A binder for this site has to satisfy several kinds of chemistry at once. The target, an EFR1 family ferrodoxin from Selenomonadaceae, presents aromatic and aliphatic side chains alongside acidic and basic ones. Covering nonpolar surface is generally favorable, but any polar group buried along with it gives up water and needs a new partner.

The target sequence is: MVIYFSATGTNKYVAQELAKATGEAMLPLKDLVRNNKYDIKIADGENLGIVVPTYWEGLPSILLDYLEKVRFEFAGSNHYCYFVATYGCDYGNILSTAQKEFSKVGVHFDSLYAARFVDNWSPMFYLKDASRNRCAEENGEAETRRIVQQVLCKEKGHTMPNQ

The starting design, an 87-residue minibinder, is: GLKELFRKVFGGLISEEAIDLFVELAEAKTADERQKFRQKIVSILKFEDLIKMADRLAKKFRSGKVSYSEEKRLGGLIMNVVNHEFN

Predicted complex (target, then binder):
Amino acid sequence: MVIYFSATGTNKYVAQELAKATGEAMLPLKDLVRNNKYDIKIADGENLGIVVPTYWEGLPSILLDYLEKVRFEFAGSNHYCYFVATYGCDYGNILSTAQKEFSKVGVHFDSLYAARFVDNWSPMFYLKDASRNRCAEENGEAETRRIVQQVLCKEKGHTMPNQ
Amino acid sequence: GLKELFRKVFGGLISEEAIDLFVELAEAKTADERQKFRQKIVSILKFEDLIKMADRLAKKFRSGKVSYSEEKRLGGLIMNVVNHEFN
Repeated sequence: MVIYFSATGTNKYVAQELAKATGEAMLPLKDLVRNNKYDIKIADGENLGIVVPTYWEGLPSILLDYLEKVRFEFAGSNHYCYFVATYGCDYGNILSTAQKEFSKVGVHFDSLYAARFVDNWSPMFYLKDASRNRCAEENGEAETRRIVQQVLCKEKGHTMPNQ
Repeated sequence: GLKELFRKVFGGLISEEAIDLFVELAEAKTADERQKFRQKIVSILKFEDLIKMADRLAKKFRSGKVSYSEEKRLGGLIMNVVNHEFN
């Protein structure tokens, strides 16, 4: 399954490309919150992907609020867990933060990825750009294809250093 | 502290009541309390008001009137409300 949060469509695009390639279901985080879905069961052989934007304070507060309430239940031991952050300028410490926060709810990521979508100015872009279809650009599409291949291969131990 | 930073950047743009609510949002310790303060904020601020706040923050950052860490702190609180209430 791919759980994603998308304000501007970029993360939805990334989640769609992952889901198309892997055959995984897409789960919008807002729908999980709205429907009070806090018991998440991952079947044996099923992957868990998390796809979120990088905000100024790191992880989106909607995800942090969700992690206060969620229980992840893994059936068996055959899982690939991965994290993808999208970013414009830099991703700071979001990957190490994600590992730390998800460990509190029993999730260990096999790999953590960051995908750059070349949008130069994050606050104005998120708030003034009402384009719900600005989910990708040429660089972001290439980064997404690379990450999709790494996930298809179930690459382990991949992470990027803090910026 | 944080209230004085809000006044410095957003004074004259939003009310003292709105500033107090953002400070309470930042200090809230549970998801339910944070949601309560977000709902209070949007009862007095429209989406366009949040856009105006982000624009002023950006201008003060570009002019050197706020630091990078101050911009991240304030921008993060604006996006907290936007992502939960408008997105």

All structures and binding effects described here are computed, reflecting how a predictive model judges the interface, and none is measured. Each variant is made from the current lead, the best design so far, and compared with it.

## Variant 1: K72N and N80I

K72N with N80I gives a poorer predicted binder than the starting design. In the binder's fifth helix, a positive charge is removed and an amide becomes a branched hydrocarbon. Neither design can be placed reliably on the target, so contacts cannot explain the difference.

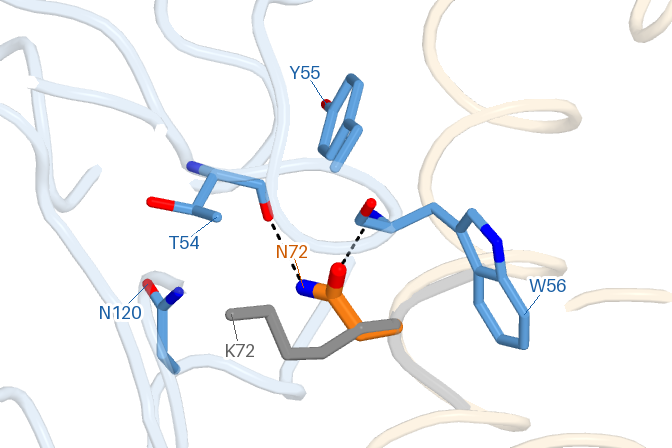
K72N near target Tyr55 and Trp56, with the old binder laid onto the new pose, the old side chain gray, the new one orange and target residues blue. Here and below, any dashes link polar atoms that lie close in one sampled model; the text counts only contacts that most of the models share.

## Variant 2: A31E and D55A

With A31E and D55A, predicted affinity decreases. The binder gains a carboxylate in its third helix and loses one in its fourth, preserving net charge. Its position on the target remains uncertain, and both mutations are dropped.

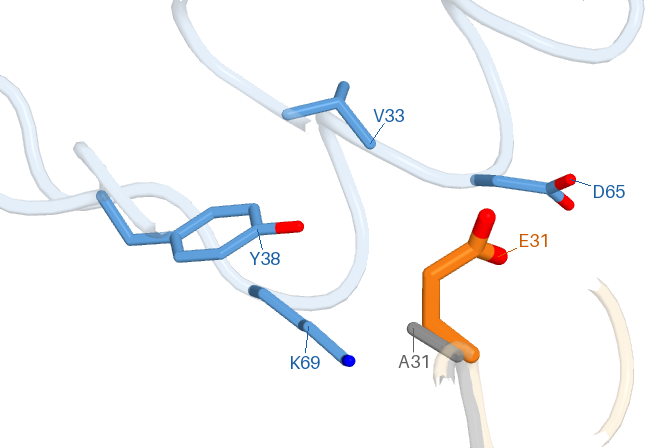
A31E near target Val33, Asp65 and Lys69, with the old binder laid onto the new pose.

## Variant 3: R34T

R34T makes predicted binding weaker. Threonine lacks arginine's charge and reach, and its branching suits a helix less well. Any of these could matter in the binder's third helix, but there is no dependable complex to distinguish them.

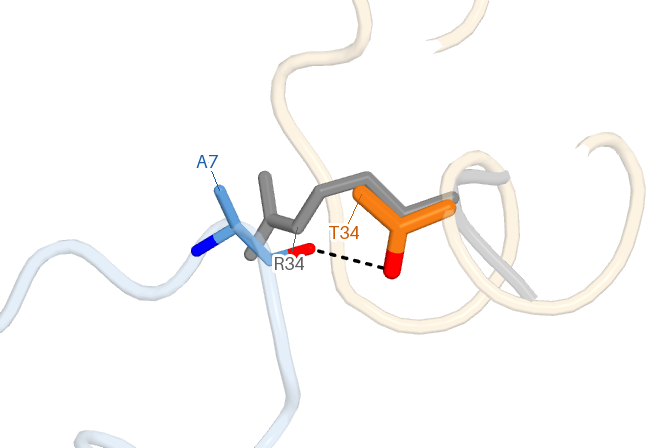
R34T near target Ala7, with the old binder laid onto the new pose.

## Variant 4: A31R and R38K

Combining A31R and R38K produces a poorer predicted binder, again without a trustworthy placement. Both charges have now been tried in place of binder Ala31, but each came with another mutation, so a preference for alanine is only a possibility.

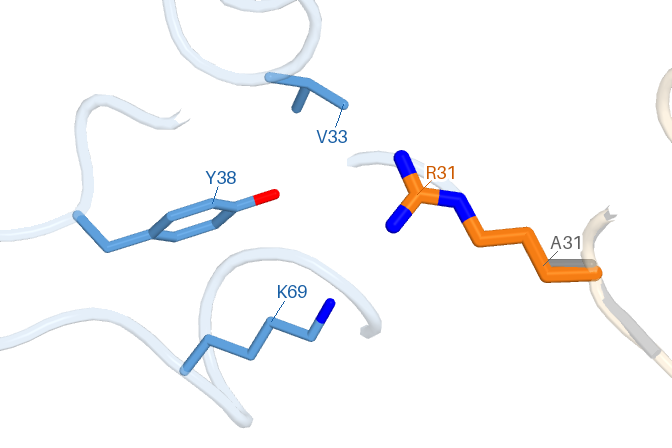
A31R near target Val33, Tyr38 and Lys69, with the old binder laid onto the new pose.

## Variant 5: I51V and N80V

Predicted binding is weaker with I51V and N80V. One mutation shortens a nonpolar binder side chain, and the other replaces an amide with a branched hydrocarbon. The modelled complex is too uncertain to interpret, and the starting design remains the current lead.

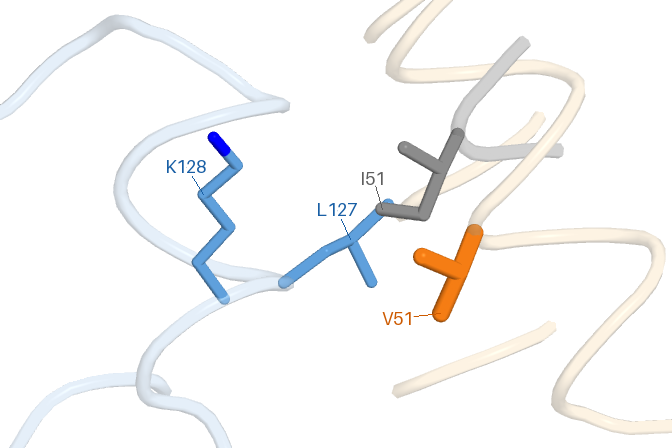
I51V near target Leu127 and Lys128.

## Variant 6: G76M

With G76M, predicted affinity increases greatly. The binder now takes a well-defined position, with its Met76 lying against target Tyr55 and Trp56. Glycine offers no side chain to these rings, whereas methionine's flexible, sulfur-containing chain can mold itself to them. Methionine also favors a helix more than glycine does, so better packing and a steadier fifth helix may both contribute. This variant becomes the current lead.

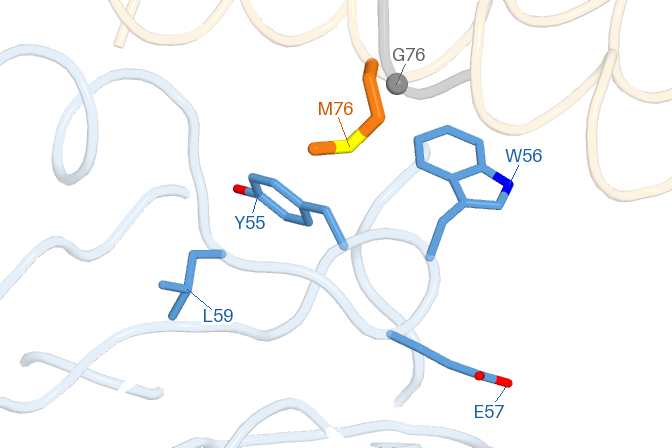
G76M near target Tyr55, Trp56, Glu57 and Leu59.

## Variant 7: M79K and N80Q

M79K with N80Q yields a far poorer predicted binder. In the current lead, binder Met79 nestles against target Tyr55, Trp56 and Trp121, while binder Asn80 rests on target Ser61. The variant loses its reliable placement. Burying lysine's charge among the rings is a plausible cost, although the longer glutamine could also be responsible.

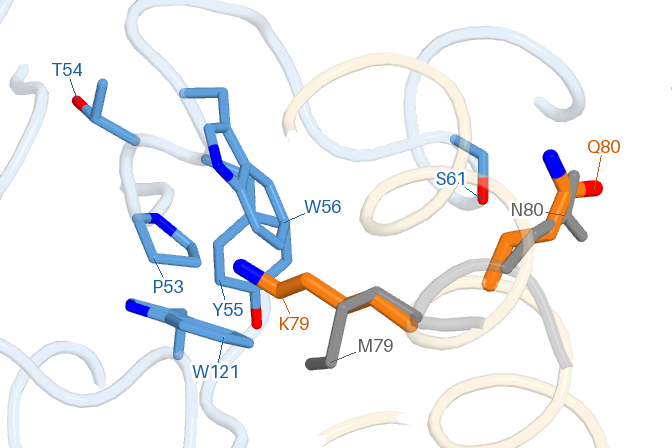
M79K and N80Q near target Tyr55, Trp56, Ser61 and Trp121, with the variant laid onto the earlier design's pose.

## Variant 8: N80L

N80L alone makes predicted binding much weaker. Binder Asn80 sits against target Ser61, but with leucine there the complex is no longer well defined. The two side chains have similar shapes, which suggests that polarity matters beside the serine hydroxyl, though leucine's extra bulk may count too. Asparagine stays.

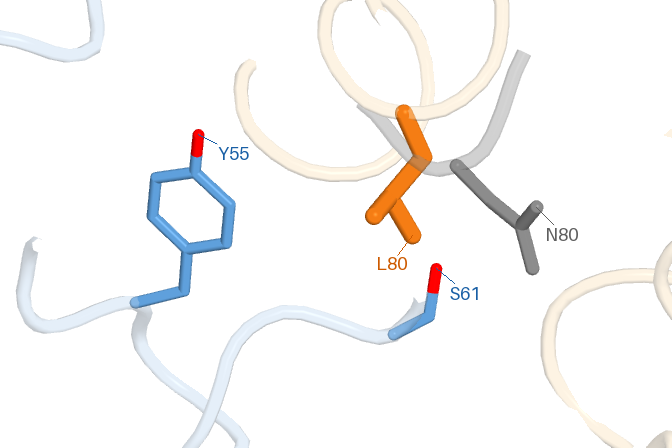
N80L near target Tyr55 and Ser61.

## Variant 9: E71R

Predicted affinity decreases with E71R. Binder Glu71 both lies against target Trp56 and hydrogen-bonds to it, whereas arginine only grazes it. A carboxylate can accept a hydrogen bond from the indole NH and arginine's side chain cannot, which probably explains the loss.

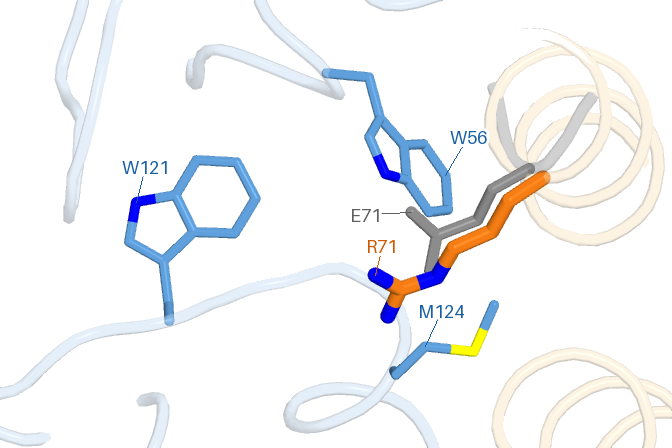
E71R near target Trp56, Trp121 and Met124.

## Variant 10: N83D and F86E

N83D with F86E gives a better predicted binder. Binder Asp83 keeps asparagine's contacts with target Phe5 and Tyr55, including the hydrogen bond to the tyrosine, and adds target Ile62. Binder position 86 stays peripheral, brushing target Arg34 instead of Lys30.

Elsewhere, hydrogen bonds form from binder Tyr68 to the target Trp56 backbone and between the binder Glu85 backbone and target Lys30. Binder His84 loses its bond to the target Ile62 backbone and its contact with target Asp65. Aspartate may be the stronger acceptor for the tyrosine hydroxyl, but neither mutation is tested alone. Both join G76M in the current lead.

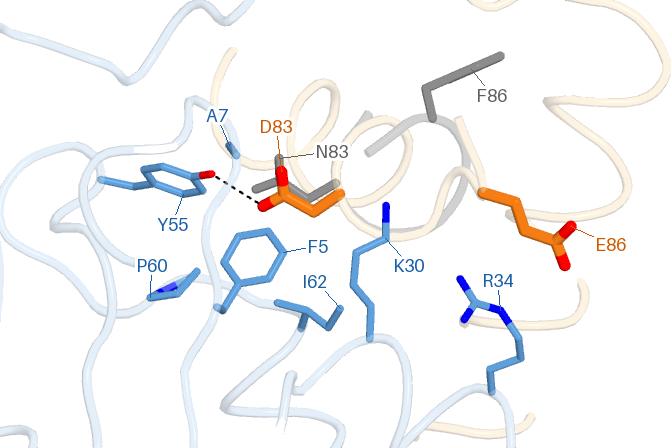
N83D and F86E near target Phe5, Lys30, Arg34, Tyr55 and Ile62.

## Variant 11: H84M and E86H

With H84M and E86H, predicted binding is weaker. Binder Met84 meets target Ile62 as histidine did, and position 86 merely shifts its glancing contact from target Arg34 to Lys30. The cost may be indirect, since binder Met79 loses target Pro123 and the binder Glu85 backbone loses its hydrogen bond to target Lys30.

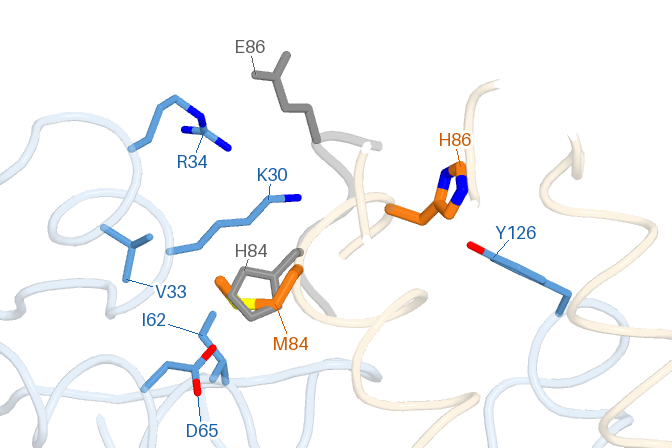
H84M and E86H near target Lys30, Arg34 and Ile62.

## Variant 12: M79I

M79I leaves predicted affinity about the same. Binder Ile79 keeps target Tyr55 and exchanges Trp56 and Pro123 for Trp121. The binder Asp83 backbone gains a hydrogen bond to target Lys30, while binder Tyr68 loses its bond to the target Trp56 backbone. This patch seems to accept more than one nonpolar shape. The current lead keeps Met79.

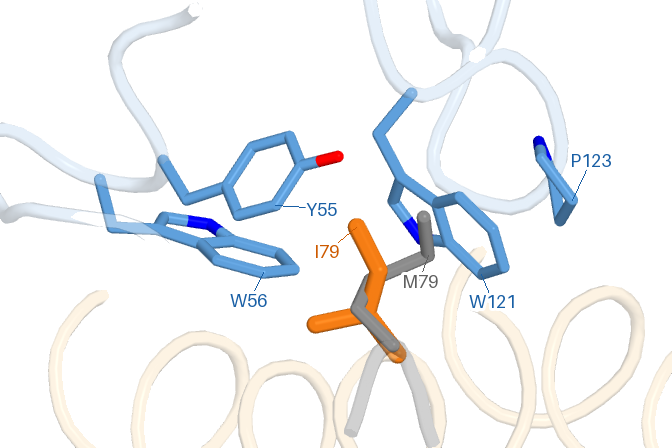
M79I near target Tyr55, Trp56, Trp121 and Pro123.

## Variant 13: D83T

Predicted affinity decreases sharply with D83T. Binder Thr83 still touches target Phe5 and Tyr55, but lacks aspartate's hydrogen bond to the tyrosine and its contact with target Ile62. Binder Ala31, Tyr68 and Met79 also lose interactions with target Lys69, the Trp56 backbone and Pro123, respectively. Both asparagine and aspartate make the tyrosine bond, so threonine's shorter reach and branched shape probably fit poorly and unsettle the wider interface.

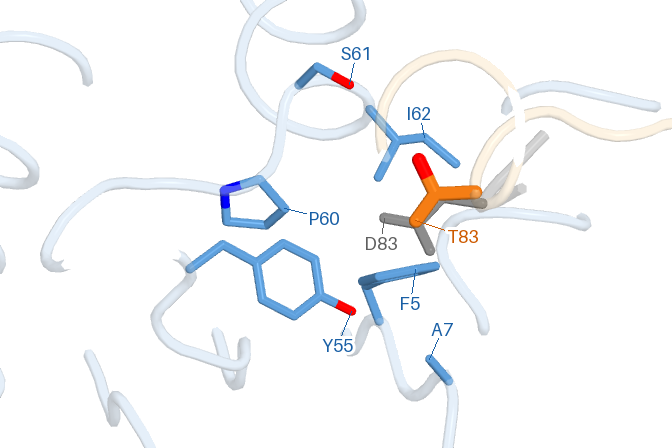
D83T near target Phe5, Tyr55 and Ile62.

## Variant 14: R38A and N80S

R38A with N80S makes a much poorer predicted binder. Alanine removes the salt bridge between binder Arg38 and target Asp65 and supplies no lasting contact of its own. Binder Ser80 hydrogen-bonds to target Ser61, where asparagine simply packed, and binder Phe47 gains target Leu127. The missing salt bridge is the likelier cause, although the pairing prevents a firm assignment.

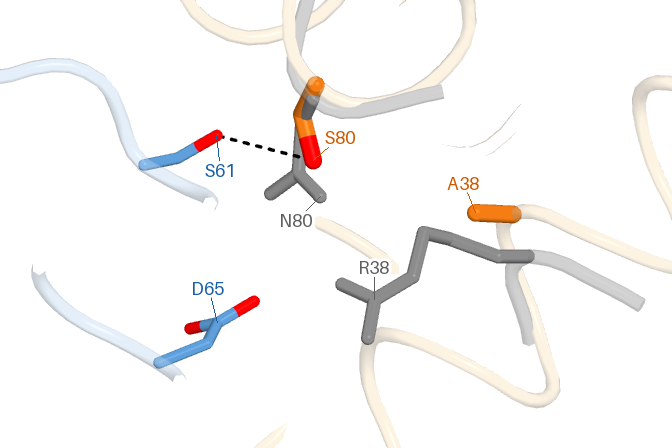
N80S and R38A near target Ser61 and Asp65.

## Variant 15: Y68R and K72E

Predicted binding is weaker after Y68R and K72E. Binder Tyr68 and Lys72 each lie against target Trp56 and hydrogen-bond to its backbone. In the variant, binder Arg68 instead forms a salt bridge with target Glu57, and binder Glu72 retains only the packing. Binder Glu71 loses its bond to the tryptophan as well. One new charge pair apparently cannot replace this network.

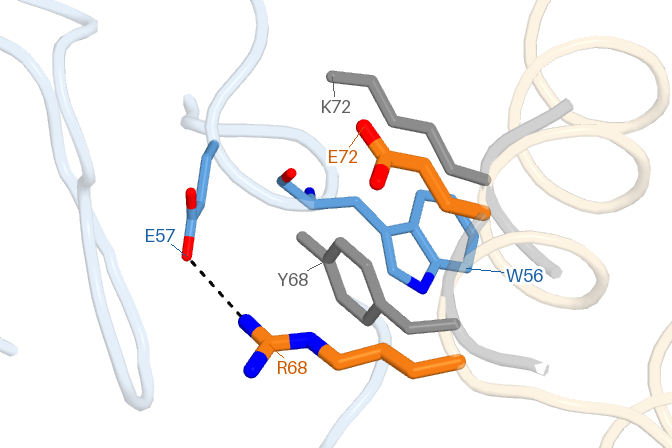
Y68R and K72E near target Trp56 and Glu57.

## Variant 16: D55E and N87L

With D55E and N87L, predicted affinity increases. Binder Asn87 has no persistent partner, whereas Leu87 settles against target Lys30, Val33 and Arg34. Lysine and arginine have hydrocarbon stems, so together with valine they can offer leucine a nonpolar surface.

Binder position 55 gives up a faint contact with target Phe125, and binder Tyr68 loses its hydrogen bond to the target Trp56 backbone, which therefore seems dispensable. The contacts point toward leucine, but its effect is not isolated. Both mutations enter the current lead.

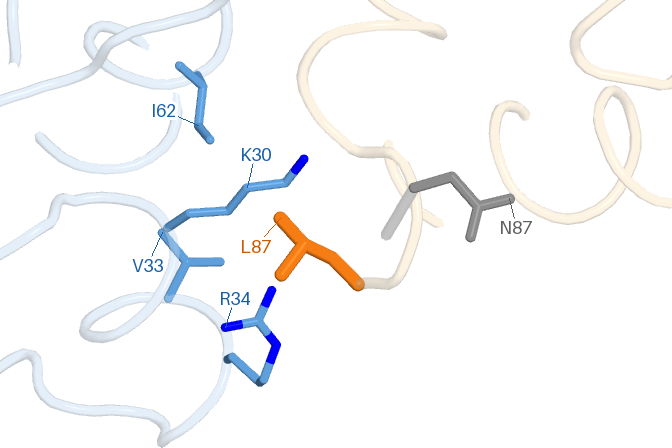
N87L near target Lys30, Val33 and Arg34, with the old binder laid onto the new pose.

## Variant 17: N80D and L87F

N80D with L87F leaves predicted binding essentially unchanged. Binder Asp80 adds a hydrogen bond to its contact with target Ser61 but approaches the like charge of target Asp65. Binder Phe87 holds none of leucine's contacts. Meanwhile, binder His84 gains a hydrogen bond to target Asp65, and binder Glu86 gains a salt bridge with target Arg34. Gains and losses may cancel, and neither mutation is kept.

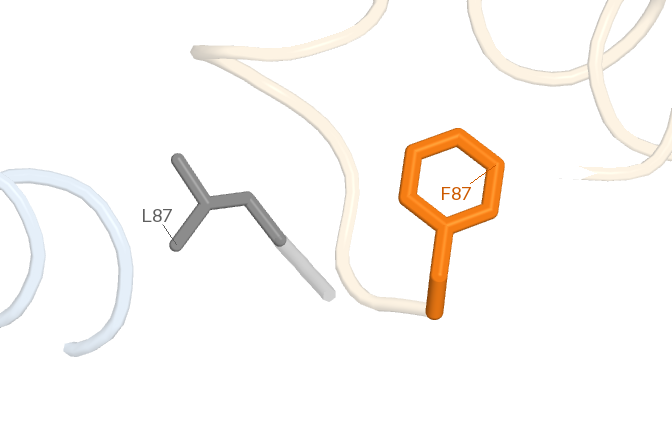
L87F, with the old binder laid onto the new pose and no target residue close enough to draw.

## Variant 18: E71I and K72M

E71I with K72M gives a poorer predicted binder. Both new side chains still touch target Trp56, but the hydrogen bonds from binder Glu71 to its side chain and binder Lys72 to its backbone disappear. As with E71R, the likely lesson is that this tryptophan needs polar partners as well as nonpolar cover.

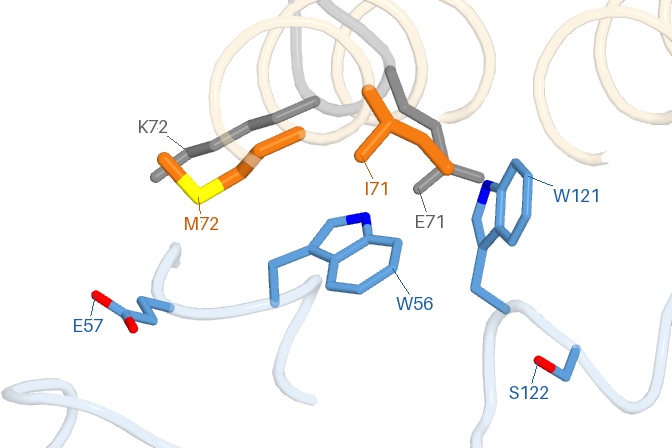
E71I and K72M near target Trp56, Glu57 and Trp121.

## What this target wants from a binder

The best design overall is variant 16, a far better predicted binder than the start. It carries D55E, G76M, N83D, F86E and N87L.

Its sequence is: GLKELFRKVFGGLISEEAIDLFVELAEAKTADERQKFRQKIVSILKFEDLIKMAERLAKKFRSGKVSYSEEKRLGMLIMNVVDHEEL

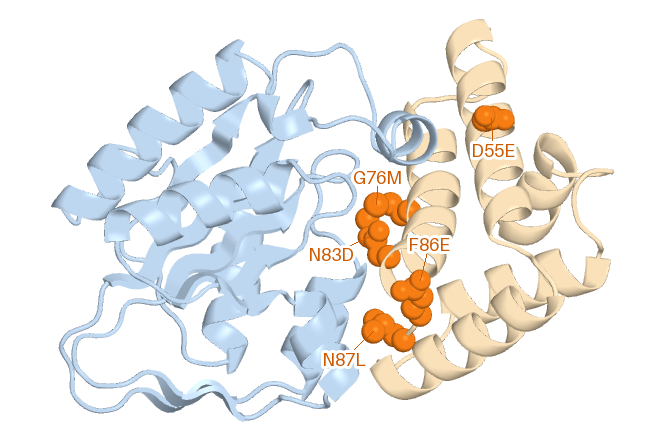
The whole final complex, with the target pale blue, the binder pale orange and side chains that differ from the start as orange spheres.

The predictions favor an interface built around the binder's fifth helix and target Tyr55 and Trp56. Methionine at binder position 76 brings the clearest gain, and position 79 suits a nonpolar residue, either methionine or isoleucine. Around this core, they favor specific hydrogen-bond partners: binder Glu71 and Lys72 for the tryptophan, with Tyr68 packed alongside, and an acceptor such as Asp83 for the target tyrosine. A small polar residue such as asparagine suits binder position 80, beside target Ser61.

At the edges, the modelled complex pairs binder Arg34 with target Asp65 and Glu68, binder Arg38 with target Asp65, and binder Asp32 with target Lys69, although that last pair is untested. Binder Leu87 covers the patch around target Val33.

The predictions disfavor leucine at binder position 80, threonine at 34 or 83, and arginine at 71. Paired mutations also caution, less directly, against a positive charge at 79, the removal of Arg38, and nonpolar replacements at 71 and 72 that cover target Trp56 while giving up its hydrogen bonds.